The target is phosphoglycerate dehydrogenase from Bifidobacterium moukalabense, possibly just one domain of it.

Target sequence: MNNVLSIAWKLEWLQVHGYVREINGEQTLSTKALSLISKVPVVRLRLAVAKGMLEEGNTFHIPEDMLRDMRRGIKELQAKYNTTSMIEILYAEATK

Starting nanobody, numbered sequentially along the chain: EVQLVESGGGLVQAGGSLRLSCVASGIILDDDVMAWYRQPPGNERDWVATIFFDMTFYADSVKGRFTVSRDNAKNTLYLQMNSLEPEDTATYYCWDQDRKIWGQGTLVTVSS

The predicted pose of the binder on its target:
């Protein structure tokens, strides 16, 4: 593990490589980044968006099965890397 | 005892900014799917933004102008609203998808 890299350095790396964008001082993850931290395949996330399954009329709803799978994946990676830092997890997954 | 309480609404000039807060009590937001909705006067409640962990989603009408975020240490959800337009005038509600609970709302009025 590269233990000399700061979280700030890792965040910049993720931004340069298209995993994270900064909007109004807040970090926003790309679909590719969401796939890495949740272990849900990117094609499944993109298909849900393309089918309009996440937004219907005046409401937005993450389907319960997708929510369960994403939550499980995130928790597994938090345990794997012994951290709750999404930046640390994302960097580790993106560079492995 | 479980409730979501919005604050930060008020009167602002077009082009201005506001930051809304939604404080949860009696529950821990943790990894819940949280959202902001708004109800313009005389209209239906419309989705604005959703956050789940670091995943954020926005209605097209607010994309690029509004940013949803949260601070789990403070058990609080935020909505940063920039470049406000009169069409953003509405009562803004916080919603927890997992628990199916609504906040009481905070009124935002954008004057021309």
């Amino acid at each position: 593990m590269n233990n000399v890299l700061s979280i700030a350095w890792k965040l910049e790396w993720l931004q340069v490589h298209g995993y994270v964008r900064e909007i109004n001082g807040e970090q926003t993850l790309s679909t590719k980044a969401l796939s890495l931290i949740s272990k849900v395949p990117v094609v499944r996330l993109r298909l849900a968006v393309a089918k309009g399954m996440l937004e219907e009329g005046n409401t937005f709803h993450i389907p319960e099965d997708m929510l369960r799978d994403m939550r499980r994946g995130i928790k597994e990676l938090q345990a794997k890397y012994n951290t709750t830092s999404m930046i640390e997890i994302l960097y580790a997954e993106a560079t492995k | 005892e479980v409730q979501l309480v919005e604050s930060g609404g008020g009167l602002v000039q077009a082009g201005g900014s506001l930051r809304l807060s939604c404080v949860a009590s009696g529950i821990i937001l943790d990894d819940d799917v949280m959202a902001w909705y708004r109800q313009p006067p005389g209209n239906e409640r419309d989705w604005v933004a959703t956050i789940f962990f670091d995943m954020t989603f926005y209605a097209d009408s607010v994309k690029g102008r509004f940013t949803v975020s949260r601070d789990n240490a403070k058990n609080t959800l935020y909505l940063q609203m920039n470049s406000l337009e009169p069409e953003d005038t509405a009562t803004y509600y916080c919603w927890d998808q997992d628990r199916k609970i609504w906040g009481q709302g905070t009124l935002v009025t954008v004057s021309s």

All structures and outcomes here come from computed predictions, not measurements.

The first mutant changes F to K at position 52, in CDR2, where the ring lies against target I62, L67, M70 and R71. How does predicted binding shift, if at all?

Result: It shifts sharply downward, and the model cannot place the binder reliably. Lysine probably suits this patch poorly, bringing positive charge among hydrophobic side chains and close to target R71.

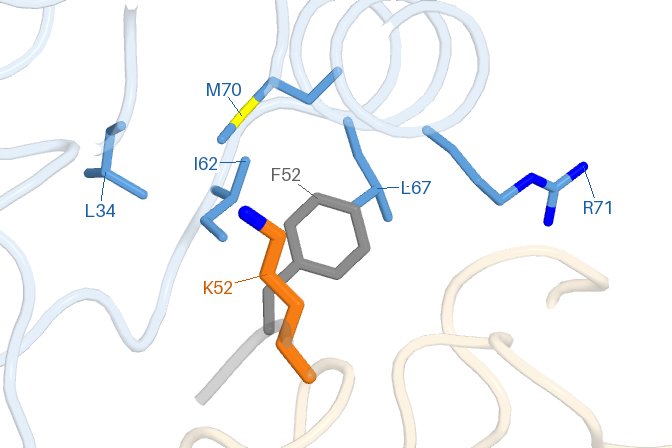
F to K at position 52 near target I62, L67, M70 and R71, with the old side chain gray, the new one orange and target residues blue. In every panel, a dashed line is a polar contact in that particular model; the text counts only contacts that most of the models share.

Imagine instead F to I at position 53, a CDR2 residue resting on target I74. How would predicted affinity compare?

Result: It is roughly unchanged, so the starting design remains the running best. Isoleucine keeps the I74 contact and reaches target M86, suggesting that a smaller hydrophobic residue suffices in this design.

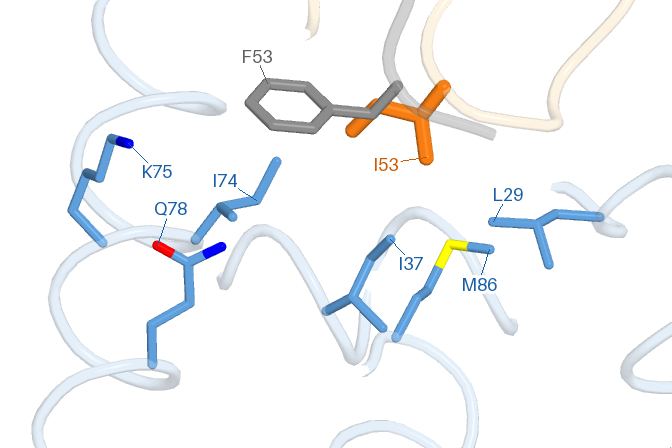
F to I at position 53, with target I74 and M86.

Two CDR3 mutations come together: Q to T at position 97 and K to N at position 100. Q97 contacts target H61 and hydrogen-bonds to the backbone of I62, while K100 only grazes target E64. How does this mutant fare in the prediction?

Result: It fares far worse, with no dependable binding pose. Threonine may be too short for glutamine's hydrogen bond, but the effects of the two mutations cannot be separated.

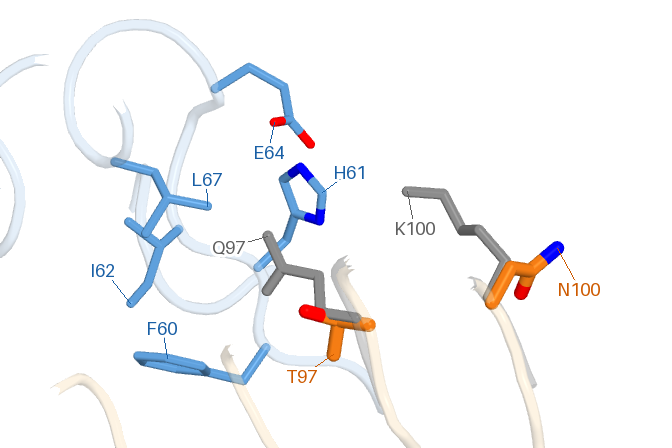
Q to T at position 97 and K to N at position 100, laid onto the earlier pose near target H61, I62 and E64.

CDR2 residue T50 touches target F60. Is predicted binding lower or higher after T to N at position 50?

Result: Much lower, and the pose is uncertain. Asparagine replaces threonine's compact branch with a polar amide, probably a poor partner for the aromatic ring.

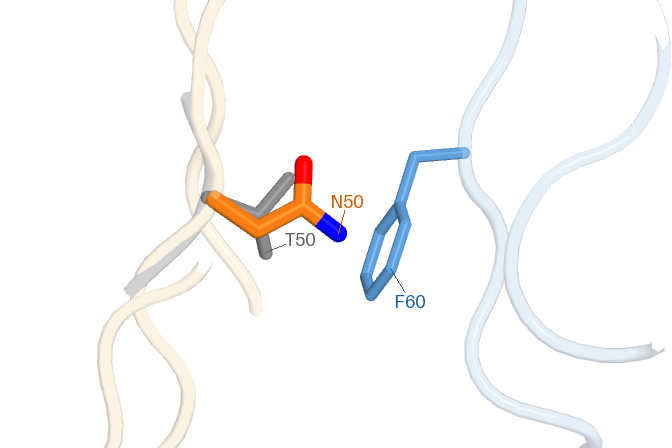
T to N at position 50, laid onto the earlier pose beside target F60.

The same threonine facing target F60 now changes differently, T to M at position 50. Which way does modelled binding move?

Result: It moves downward. Methionine touches target F60 and I62, and other CDR2 contacts appear, but binder V33 loses I62 and binder Y37 loses its hydrogen bond to the F60 backbone. With asparagine also disfavored, the site seems to need a small residue, not merely a hydrophobic one.

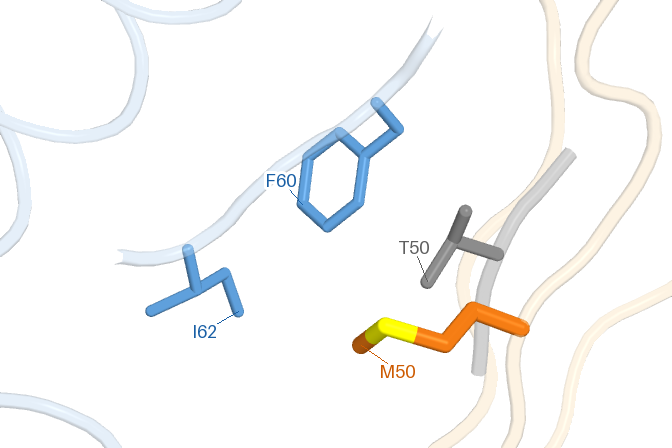
T to M at position 50, with target F60 and I62.

In CDR1, D31 forms salt bridges with target R71 and K75, lies against R71 and shares a backbone hydrogen bond with it. What affinity is expected after D to Y at position 31?

Result: Lower than that of the running best. Only the backbone hydrogen bond survives. The likely cost is the loss of negative charge opposite these basic residues.

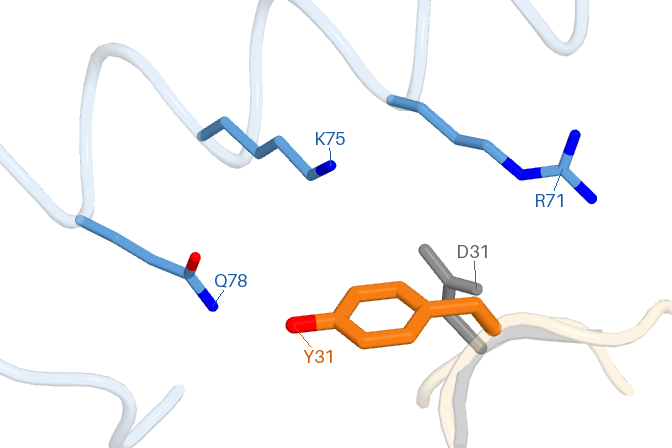
D to Y at position 31, with target R71, K75 and Q78.

Its neighbor D32 only brushes target R71. How does D to N at position 32 fare against the running best?

Result: It is predicted to fare about equally and is not kept. Asparagine makes no lasting contact, while binder D46 and R65 gain hydrogen bonds to target N58 and N24, respectively. This charge appears dispensable.

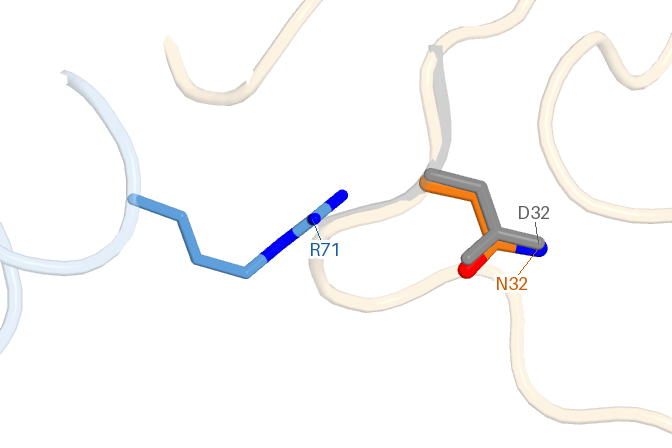
D to N at position 32, near target R71.

Binder Q97 leans on target H61 and bonds to the I62 backbone. Is computed binding lower or higher after Q to K at position 97 alone?

Result: Far lower, with no trustworthy pose. Lysine is long enough, but its charged tip probably cannot reproduce the neutral amide's hydrogen bonding.

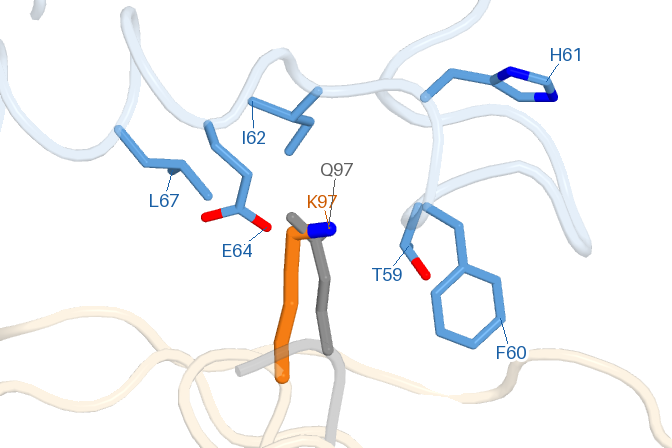
Q to K at position 97, with target F60, H61, I62 and E64.

CDR2 residue D54 sits against target L29 and M86. Does D to E at position 54 shift predicted binding?

Result: It shifts upward, and this mutant becomes the running best. Glutamate gives up target L29 but stays against M86 and hydrogen-bonds to its backbone. The extra methylene probably brings the carboxylate within reach.

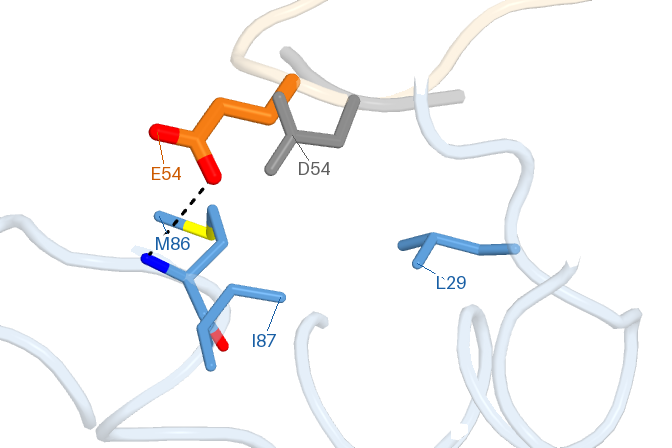
D to E at position 54, with target L29, M86 and I87.

Imagine the running best with Q to W at position 97, replacing the glutamine that engages target H61 and the I62 backbone. How would modelled affinity compare?

Result: It is lower. Tryptophan spreads over target F60, H61 and I62, and some contacts appear elsewhere, but the backbone hydrogen bond disappears, as does binder D31's salt bridge to R71. Added surface apparently does not make up for these polar interactions.

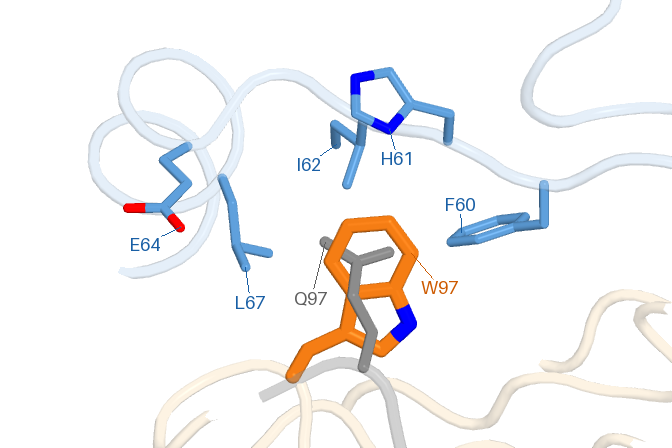
Q to W at position 97, with target F60, H61 and I62.

The next mutant combines D to G at position 32 with M to I at position 55. D32 skims target R71, and M55, in CDR2, nestles among target L29, L34, I37 and M70. How does the pair fare?

Result: It fares better in the prediction, and both mutations carry forward. G32 still skims R71, and I55 keeps target L29 and L34. Binder F52 gains target I74 and binder Y58 gains E26 and T28, although D31 lets go of R71. A more flexible CDR1 or a more rigid hydrophobic side chain could help, but neither can be credited alone.

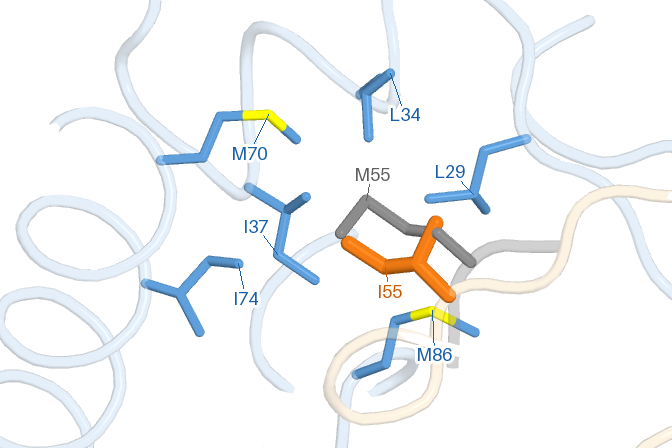
M to I at position 55, with target L29, L34, I37 and M70.

Binder D31 now makes only a glancing contact with target K75. Is predicted binding lower or higher after D to N at position 31?

Result: Lower. Asparagine has no persistent contact, binder E54 loses its bond to the target M86 backbone, and binder Y58 leaves T28. As with tyrosine, removing the charge is unfavorable, so attraction to the basic patch may matter even without a close salt bridge.

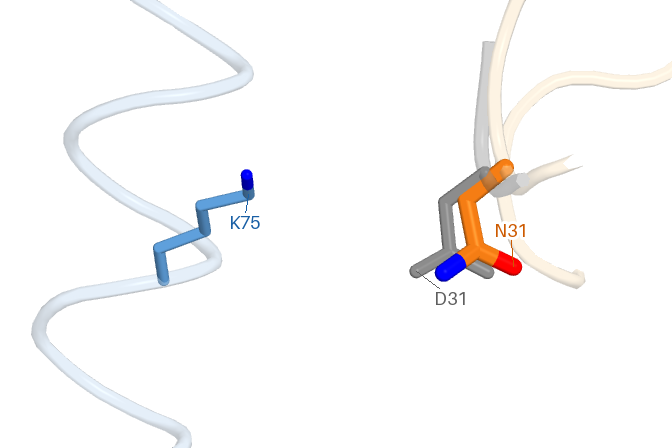
D to N at position 31, near target K75.

Binder M34, in CDR1, has no stable contact with the target. What happens to computed binding with M to I at position 34?

Result: It rises, giving a new running best. Isoleucine makes no stable contact either, but binder D31 recovers its salt bridge, backbone hydrogen bond and close fit with target R71. The effect is presumably indirect, perhaps through internal packing that positions CDR1.

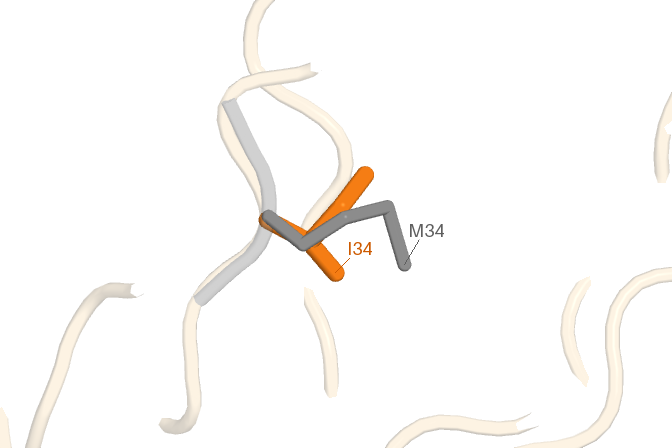
M to I at position 34 of the binder, with no target residue close enough to draw.

Binder L29, also in CDR1, likewise stays clear of the target. How would predicted affinity compare after L to I at position 29?

Result: It is comparable, and the mutation is not kept. Isoleucine also stays clear, and a similar hydrophobic residue probably leaves the loop much as it was.

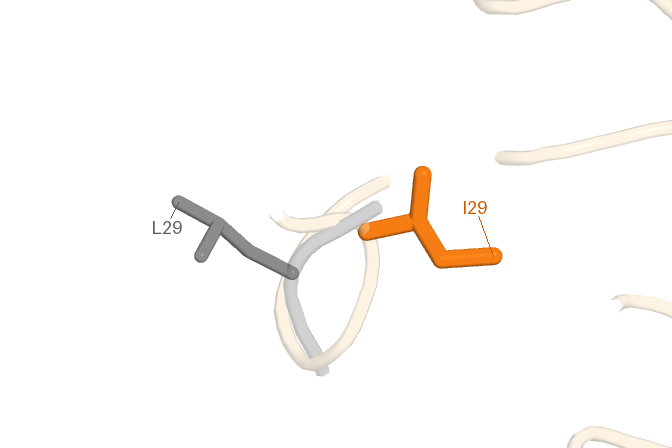
L to I at position 29 of the binder, with no target residue close enough to draw.

In CDR3, Q97 holds target H61 and the I62 backbone, and D98 forms a salt bridge with target R71. How does a mutant with Q to F at position 97 and D to Y at position 98 fare?

Result: It is predicted to fare far worse. F97 touches target L67 and Y98 lies against R71, but the hydrogen bond and salt bridge are gone, and binder Y37 loses target T59 and F60. Trading polar anchors for rings probably unsettles the interface, though each mutation's share is unknown.

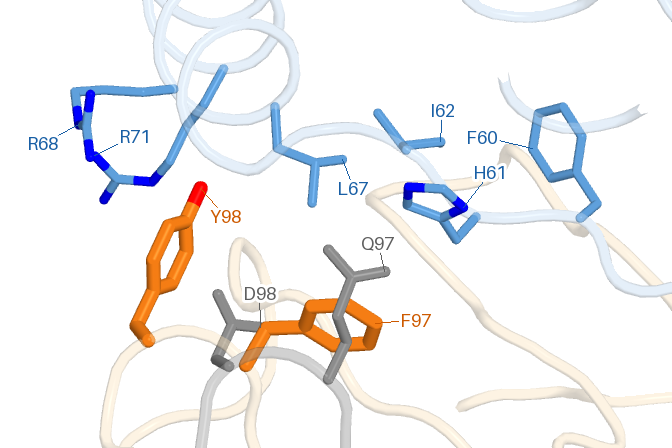
Q to F at position 97 and D to Y at position 98, with target H61, I62, L67 and R71.

Binder E54 rests on target M86 and bonds to its backbone. Is modelled binding lower or higher after E to P at position 54?

Result: Much lower. Proline touches target I37 and M86 but loses the hydrogen bond, and binder D31 loses its salt bridge to K75. New framework contacts apparently cannot compensate, and proline may also distort CDR2.

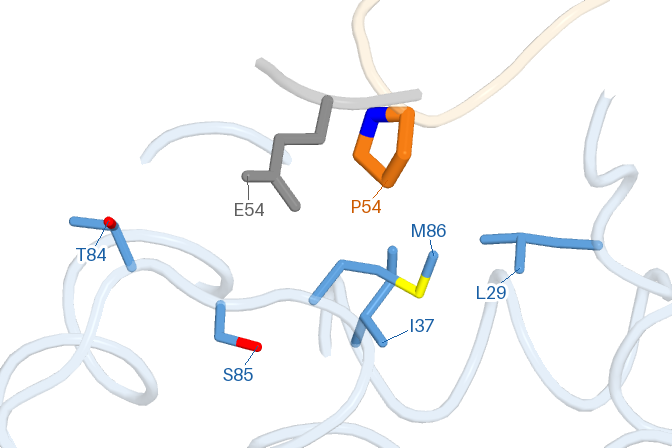
E to P at position 54, with target I37, S85 and M86.

Neither binder L29 nor CDR3 residue R99 regularly touches the target. How does predicted binding shift with L to I at position 29 plus R to N at position 99?

Result: It stays essentially the same, and neither is kept. Neither new residue engages the target, and gains and losses elsewhere seem to balance. Since the mutation at 29 is neutral alone, position 99 appears tolerant too.

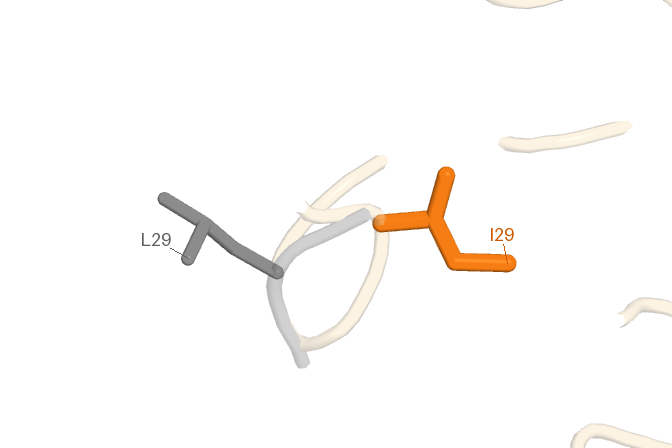
L to I at position 29 of the binder, with no target residue close enough to draw.

Imagine F to I at position 53 again, in a running best where F53 lies across target R71, I74 and K75. How would predicted affinity compare?

Result: It is far lower. Isoleucine retains only I74, while binder D31 loses target K75, binder F57 loses target L34, and binder T56 loses its bond to the Q27 backbone. The ring now covers more of the helix, which probably explains why a mutation tolerated in the starting design is costly here.

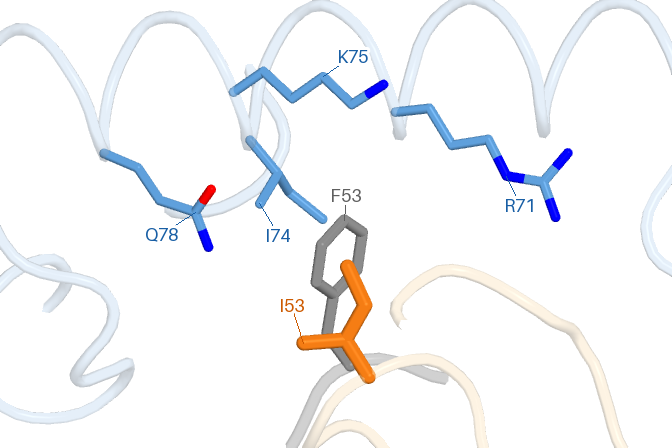
F to I at position 53, with target R71, I74 and K75.

The overall best design carries D to G at position 32, M to I at position 34, D to E at position 54 and M to I at position 55. It is predicted to bind far better than the start, with a confidently modelled interface.

Final sequence: EVQLVESGGGLVQAGGSLRLSCVASGIILDDGVIAWYRQPPGNERDWVATIFFEITFYADSVKGRFTVSRDNAKNTLYLQMNSLEPEDTATYYCWDQDRKIWGQGTLVTVSS

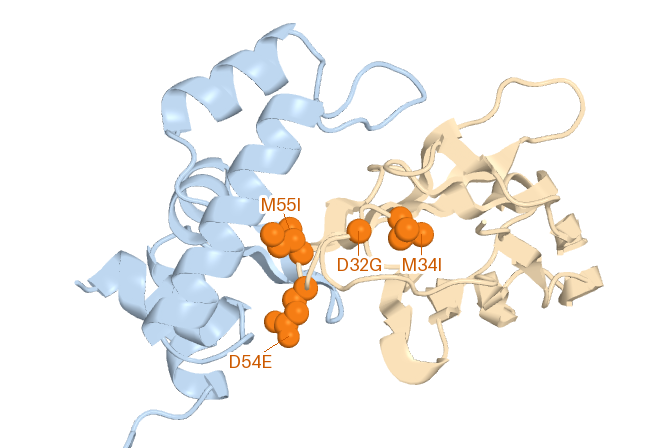
The final complex, with the target pale blue, the binder pale orange and side chains that differ from the start as orange spheres.

Against this target, the predictions favor a hydrophobic CDR2 flanked by well-placed polar anchors. Aromatic F52 and F53 cover the target helix spanning L67 to K75, and I55 fits against target L29, L34, I37 and M86. Target F60 is met by compact T50, along with Y37, W47 and F57, though those three are not varied here.

Among the polar positions, the predictions favor aspartate at 31 facing target R71 and K75, glutamate at 54 reaching the M86 backbone, and glutamine at 97 bonding to the I62 backbone. D98 also pairs with R71, but is never changed alone. Isoleucine at 34 seems to help indirectly, while binder positions 29, 32 and 99 tolerate the changes tried.

The predictions disfavor lysine at 52, a longer or more polar residue at 50, loss of charge at 31, proline at 54, every tested replacement of Q97, and shrinking F53 once it spans target R71 to K75.